Client: What is the target, and where does the binder sit?

Consultant: It is an arsenate reductase from a Candidatus Woesearchaeota archaeon, possibly just one domain. The site combines exposed loops with a largely hydrophobic helical patch, and a 63-residue minibinder meets it with its second and third helices.

Client: Here is the target sequence: MAKKILFVCLGNLVRSQMAEAYYNHLTRSKKASSAGILGYVSEKNNKPSKKAIKVMKEEGIDISKSDVTALDLDIIDESDEIYVLCSKQECPYYLRNSEKETNYWDIDDPIGKSIEEYRKARDQIKKLVLEIV

And the starting binder: DELLEELFKAFGFDERDQRNFRRHLRFLRRMLGREFTPEEILEIIREFHRFVRRFKKAEEDDQ

Backbone model:
């Protein structure tokens, strides 16, 4: 059976979008999805950060058409494995009580920072995703 | 809820902020299976507000 993998970060604007895209790109599949714990959405703009789109395009991966998704219980229940991308200071420990296999990746949130911080996060995430493909 | 209305005013939440916070609080209640004390809600909204400020700053920079 093909496992469904869920990548989670705080906003689903950068880190979990990158992880989903790398996983699906490298595996040539749609097995990964992503969501944001806060999932800050609006009816008018529901897309990843423009800086995240830019730095992923540098790697030949287009995430511009991806949607920001707010995490909910149905999304958790539909997944087999969960990877949470957060810094230790912001990690939502309440997801540790989930019955799903949950893994934590220590990745700082580049939102509101320079493009170089986005590249740093991208490169860290690529390395970690390569370890689980 | 009177507490949330006071907090929304104090933190300067617009309608988008309020909608997203209520959804977030509802998710937390369902995930943890319980209600939160006023002190817990204050901590949750404070963390949410910190994220919103960074998000809105990033949106401005994308202009």
């Amino acid at each position: 059976m093909a496992k469904k993998i869920l990548f989670v970060c705080l906003g689903n604007l950068v880190r979990s979008q990158m992880a989903e895209a790398y996983y699906n790109h490298l595996t040539r599949s749609k097995k990964a999805s992503s969501a944001g714990i806060l999932g800050y959405v609006s009816e008018k703009n529901n897309k990843p950060s423009k800086k995240a789109i830019k730095v992923m395009k540098e790697e030949g991966i287009d995430i511009s058409k991806s949607d920001v998704t707010a995490l909910d219980l149905d999304i958790i229940d539909e997944s087999d494995e969960i990877y949470v991308l957060c810094s230790k200071q912001e990690c939502p420990y309440y997801l540790r009580n989930s019955e799903k296999e949950t893994n934590y990746w220590d990745i700082d949130d580049p939102i509101g920072k320079s493009i170089e911080e986005y590249r740093k996060a991208r490169d860290q995430i690529k390395k970690l995703v390569l370890e689980i493909v | 809820d009177e507490l949330l209305e006071e907090l929304f005013k104090a933190f300067g939440f617009d309608e988008r902020d309020q909608r997203n916070f209520r959804r977030h609080l509802r998710f937390l209640r369902r995930m943890l299976g319980r209600e939160f004390t006023p002190e817990e809600i204050l901590e949750i909204i404070r963390e949410f507000h910190r994220f919103v400020r960074r998000f809105k700053k990033a949106e401005e920079d994308d202009q």

Consultant: All structures and effects here are computed rather than measured, with each effect coming from a comparison of how predicted interfaces score.

Client: The first round changes the binder's Phe27→His. What happens?

Consultant: Predicted binding is weaker. Phe27, in helix 2, lies against the target's Leu71, Asp72 and Ile76, while the histidine version cannot be placed reliably. A smaller, more polar ring probably suits this greasy patch less.

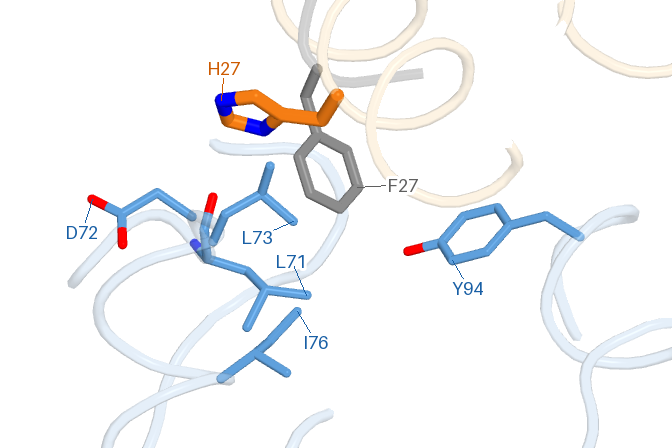
Phe27→His near the target's Leu71, Asp72 and Ile76, with the old side chain gray, the new one orange and target residues blue. Only one of the repeated predictions is pictured each time, with dashes for its possible hydrogen bonds; only those that persist from model to model count as bonds in the text.

Client: What about Arg23→Tyr with Asp62→Ser?

Consultant: The pair weakens predicted binding. Arg23 hydrogen-bonds to the target's backbone at Leu38 and Gly39, and Asp62, in helix 3, to its Lys50. With no dependable model of the variant and two changes at once, neither can be singled out.

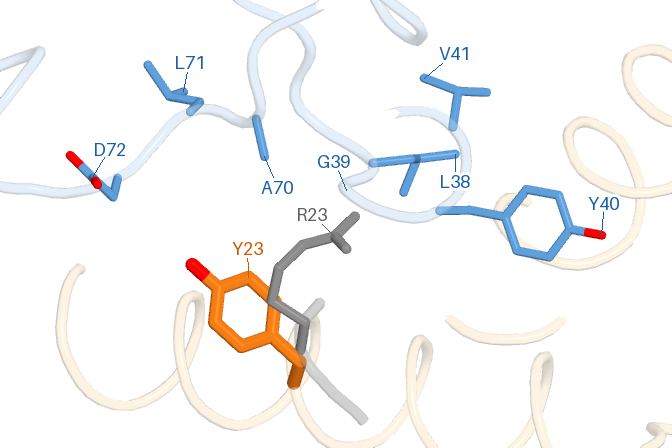
Arg23→Tyr beside the target's Leu38, Gly39 and Ala70.

Client: And Asp62→Glu alone?

Consultant: Predicted binding is about the same. The longer acid keeps its hold on the target's Lys50 and adds hydrogen bonds to Ser49 and the Lys51 backbone, with no clear benefit. The starting design remains the running best.

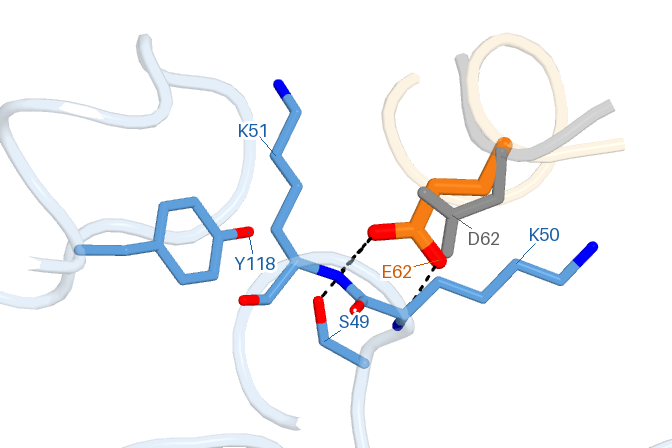
Asp62→Glu with the target's Ser49, Lys50 and Lys51.

Client: How does Arg16→Leu fare?

Consultant: It makes little difference to predicted binding. In helix 2, arginine rests on the target's Tyr40 and Ser42, whereas leucine rests on Ser42 and Glu43. The charge seems dispensable here, but the change is not kept.

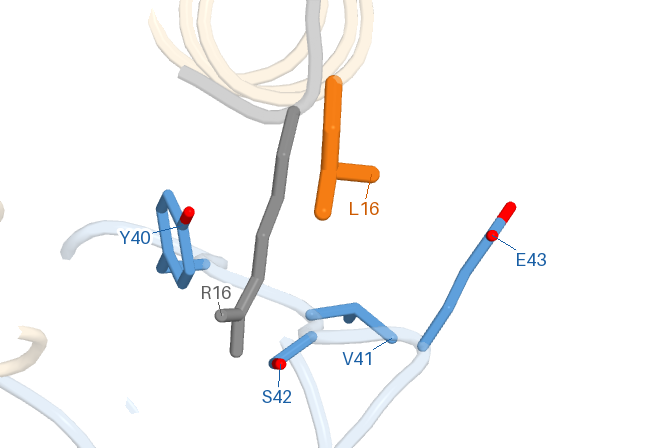
Arg16→Leu along the target's Tyr40, Ser42 and Glu43.

Client: Arg54→His, in helix 3?

Consultant: Predicted binding holds level. Arginine's salt bridge to the target's Asp109 disappears and histidine only grazes Ile111, so that bridge apparently contributes little in this design. Arg54 stays.

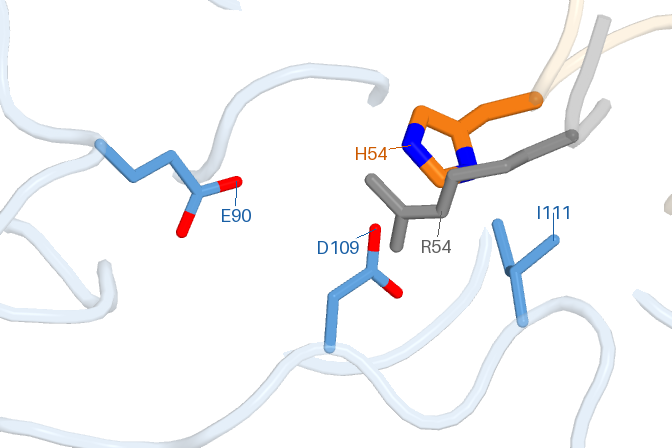
Arg54→His near the target's Asp109 and Ile111.

Client: What does Leu28→Asp do?

Consultant: It gives weaker predicted binding. Both side chains reach from helix 2 to the target's Tyr94, but a carboxylate against an aromatic ring probably pays for shedding water and gains little in return.

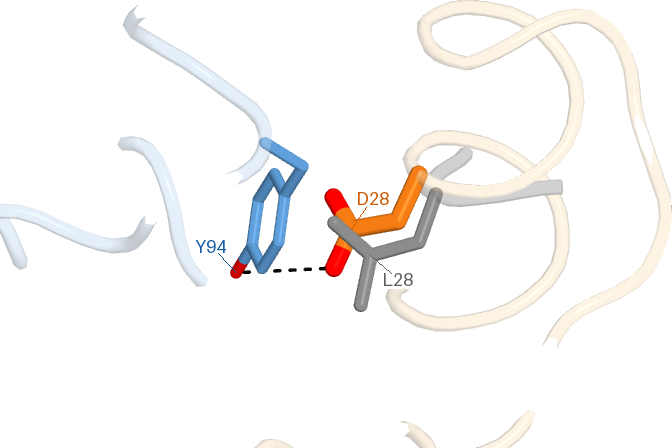
Leu28→Asp against the target's Tyr94.

Client: Suppose Arg54→His is combined with Glu59→Thr?

Consultant: Then predicted binding is weaker, and the binder's placement becomes uncertain. Since His54 alone is neutral, suspicion falls on Thr59 or the combination. Glu59 merely brushes the target's Asn45, so its contacts do not explain the loss.

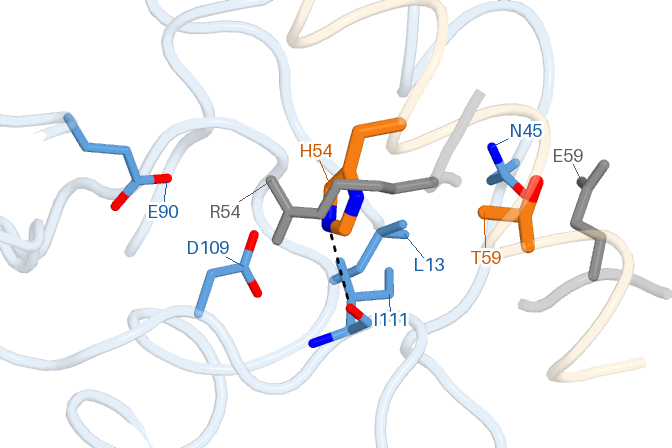
Arg54→His and Glu59→Thr, with the target's Asn45, Asp109 and Ile111.

Client: Next comes Met31→Leu with Val52→Ala.

Consultant: Predicted binding is stronger, and this becomes the running best. In helix 2, Leu31 keeps methionine's contacts with the target's Leu73 and Leu95 and trades Ile76 for Tyr94. In helix 3, Ala52 touches the target's Tyr40 as valine does, while the binder's Phe55 and Glu59 now reach target Ser42. Leucine may fit its patch better, or alanine may let the helix settle; the credit cannot be divided.

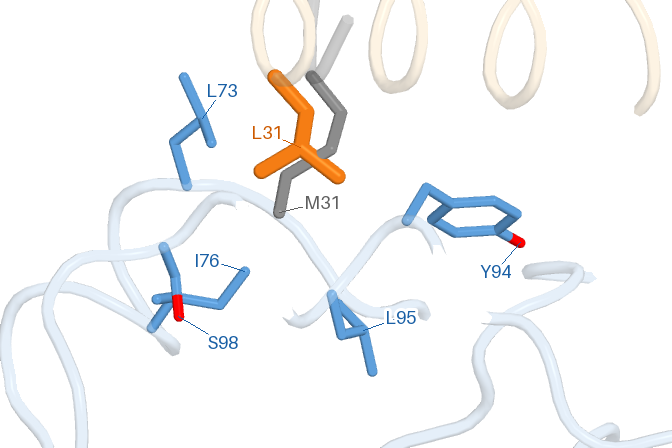
Met31→Leu among the target's Leu73, Ile76, Tyr94 and Leu95.

Client: What follows from Glu47→Arg?

Consultant: Stronger predicted binding, so it joins the running best. Glutamate in helix 3 has no lasting contact, whereas arginine reaches the target's Pro92. Replacing an acid with a base near the target's Glu90 may also help.

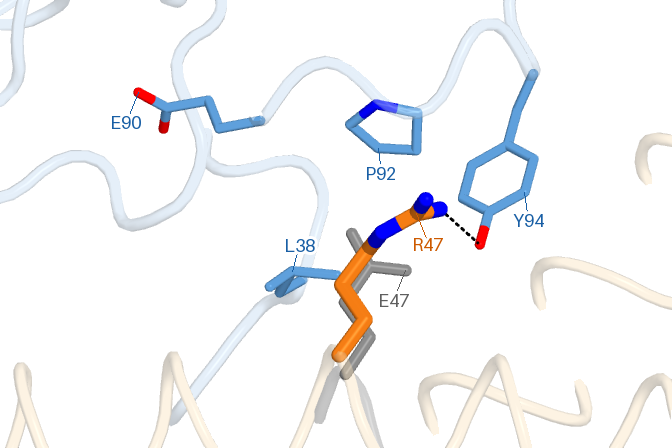
Glu47→Arg near the target's Glu90 and Pro92.

Client: And Leu28→Asn?

Consultant: Predicted binding is far weaker, with no trustworthy arrangement of the complex. Both a charged and a neutral polar replacement now fare badly, which suggests that the target's Tyr94 needs a hydrophobic partner here.

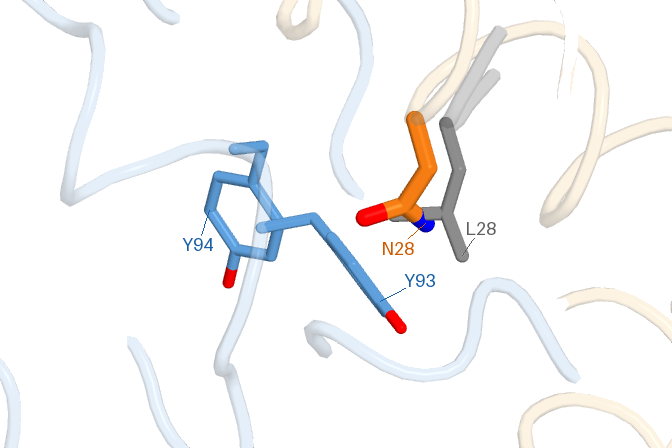
Leu28→Asn by the target's Tyr93 and Tyr94.

Client: How about Asn20→Asp, in helix 2?

Consultant: Predicted binding comes out weaker. Aspartate keeps asparagine's contact with the target's Tyr40 and its hydrogen bond to the Val41 backbone, but the binder's Arg16 loses its hydrogen bonds to that loop. The new charge may distract the arginine or sit poorly near backbone carbonyls.

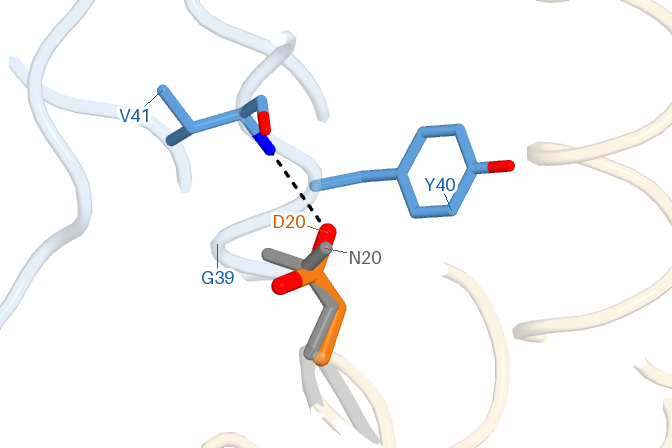
Asn20→Asp beside the target's Tyr40 and Val41.

Client: Leu32→Phe?

Consultant: That strengthens predicted binding and is carried forward. Leucine, in helix 2, by now touches the target's Asn97; phenylalanine lies against Tyr94 instead, and the binder's His24 also reaches that tyrosine. An aromatic cluster is a plausible reason.

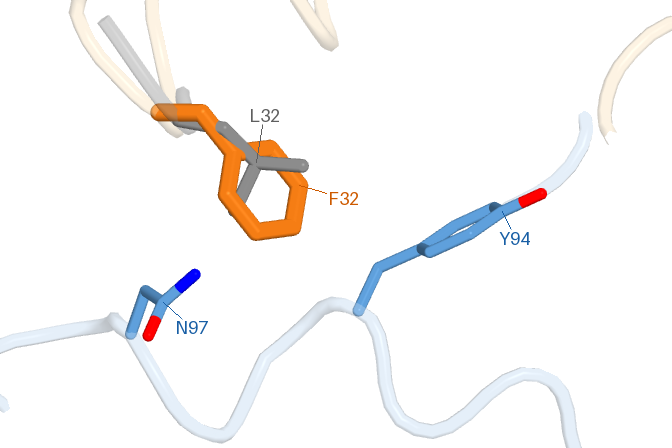
Leu32→Phe with the target's Tyr94 and Asn97.

Client: What of Phe32→Met together with Phe51→Tyr?

Consultant: Together they make predicted binding weaker. Met32 leaves the target's Tyr94 for Asn97. The binder's Tyr51, in helix 3, keeps phenylalanine's contacts with target Leu10, Gly11, Leu38 and Tyr40, but brings a hydroxyl into mostly nonpolar surroundings. Either change could be responsible.

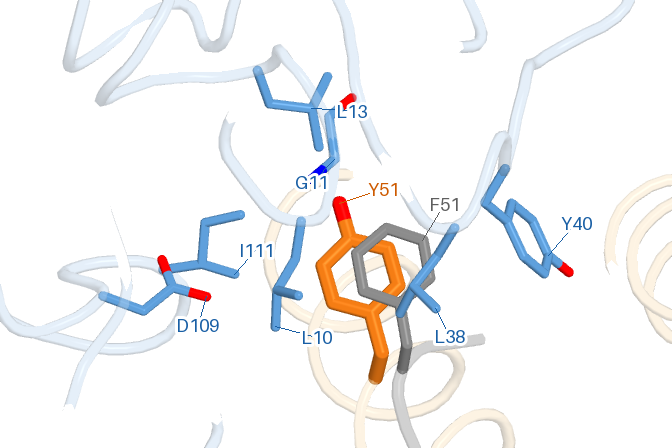
Phe51→Tyr among the target's Leu10, Gly11, Leu38 and Tyr40.

Client: And Ala52→Trp?

Consultant: Predicted binding is weaker than for the running best. Tryptophan still touches the target's Tyr40, but the binder's Phe51 loses that ring, and its Arg47 and His24 lose target Pro92 and Tyr94 respectively. The bulk probably pushes the binder out of position.

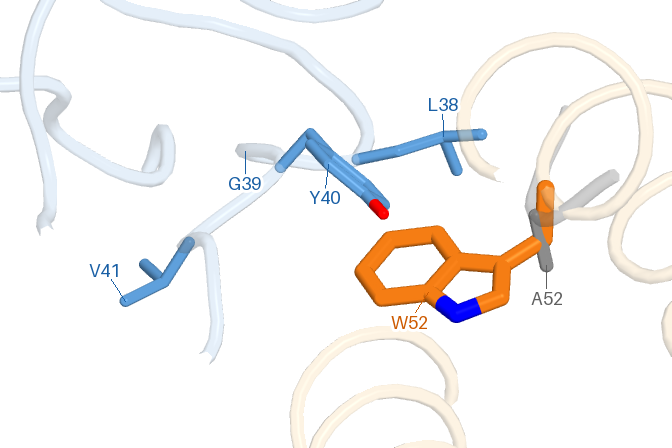
Ala52→Trp next to the target's Tyr40.

Client: What happens with Arg23→Ile and Arg54→Asp?

Consultant: Predicted binding becomes much weaker. Arg23 only skims the target in the running best, and isoleucine makes no persistent contact. Arg54 forms salt bridges with the target's Glu90 and Asp109, while aspartate loses them and just grazes Ile111. Repulsion between acids could explain why this differs from the harmless histidine, though Ile23 may share the blame.

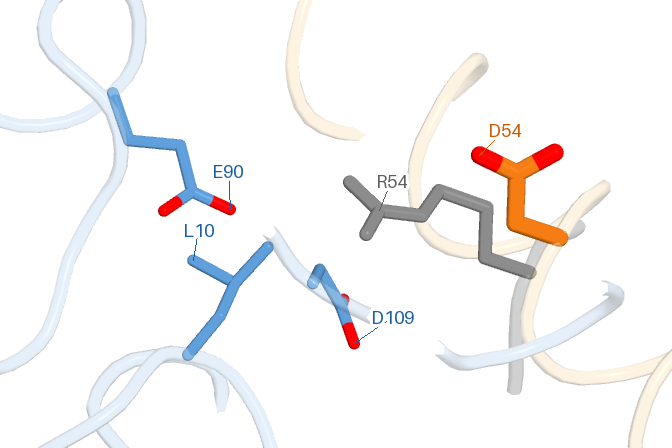
Arg54→Asp near the target's Glu90 and Asp109.

Client: His24→Lys, in helix 2?

Consultant: The result is weaker predicted binding. Histidine hydrogen-bonds to the target's backbone at Ile37 and Leu38 and touches Leu38 and Tyr94. Lysine loses the Leu38 hydrogen bond and the tyrosine, and the binder's Phe51 slips from much of its pocket. A compact ring seems to fit better than a flexible, charged chain.

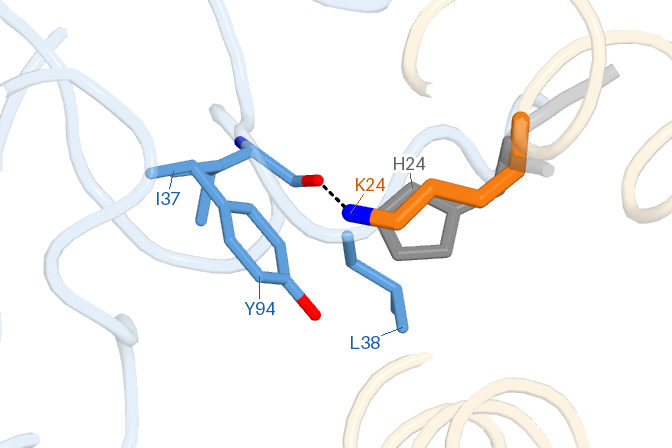
His24→Lys with the target's Ile37, Leu38 and Tyr94.

Client: How do Arg19→Lys and Phe48→Met do?

Consultant: They leave predicted binding far weaker. Lys19, in helix 2, does not keep arginine's salt bridge to the target's Glu43. Met48, in helix 3, retains target Leu38 but loses phenylalanine's contact with Tyr40. Both loosen the grip on the same loop, and their shares are unknown.

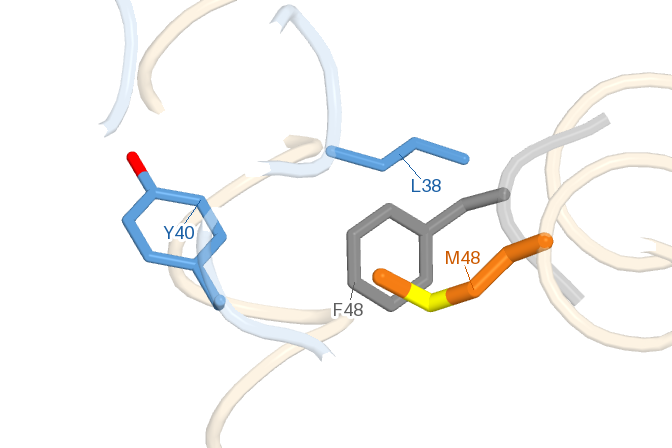
Phe48→Met beside the target's Leu38 and Tyr40.

Client: And Phe55→Val, in helix 3?

Consultant: Predicted binding is stronger, and the change is kept. Valine still touches the target's Leu13 and Tyr40 but gives up Ser42. The binder's Arg16 now contacts that serine and hydrogen-bonds to the target's backbone at Tyr40 and Val41, so the smaller side chain may let the loop sit closer to helix 2.

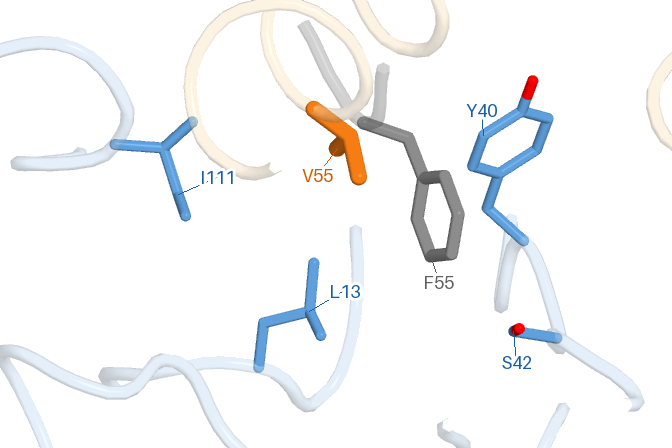
Phe55→Val with the target's Leu13, Tyr40 and Ser42.

Client: Which design is best overall?

Consultant: That one, carrying Met31→Leu, Leu32→Phe, Glu47→Arg, Val52→Ala and Phe55→Val. Its predicted binding is far stronger than the starting design's, and its interface is modelled with confidence.

Its sequence is: DELLEELFKAFGFDERDQRNFRRHLRFLRRLFGREFTPEEILEIIRRFHRFARRVKKAEEDDQ

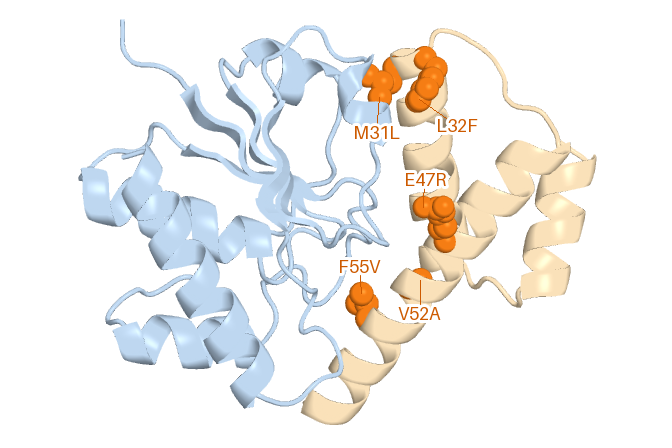
The final complex, with the target pale blue, the binder pale orange and side chains that differ from the start as orange spheres.

Client: So what does this target want from a binder?

Consultant: The predictions favor a grip on two surfaces. The target's loop from Ile37 to Glu43 takes polar partners from helix 2: the binder's Asn20 and His24 bond to its backbone, as do Arg16 and Arg23, while Arg19 pairs with target Glu43. Helix 3 covers the nonpolar side around target Leu38 and Tyr40, with phenylalanines at binder positions 48 and 51 and small hydrophobic residues at 52 and 55. The second surface, around the target's Leu73, Ile76 and Tyr94, favors the binder's hydrophobic Phe27, Leu28, Leu31 and Phe32.

Arginine is preferred to glutamate at binder position 47, although it has no steady contact in the final model, and positions 16, 54 and 62 tolerate some substitution. The predictions argue against polar side chains at 27 and 28, an acid at 20, lysine at 24, great bulk at 52 and, less certainly, an acid at 54. Some evidence, notably for 19, 23, 31, 48 and 51, comes only from paired changes, so those preferences are tentative.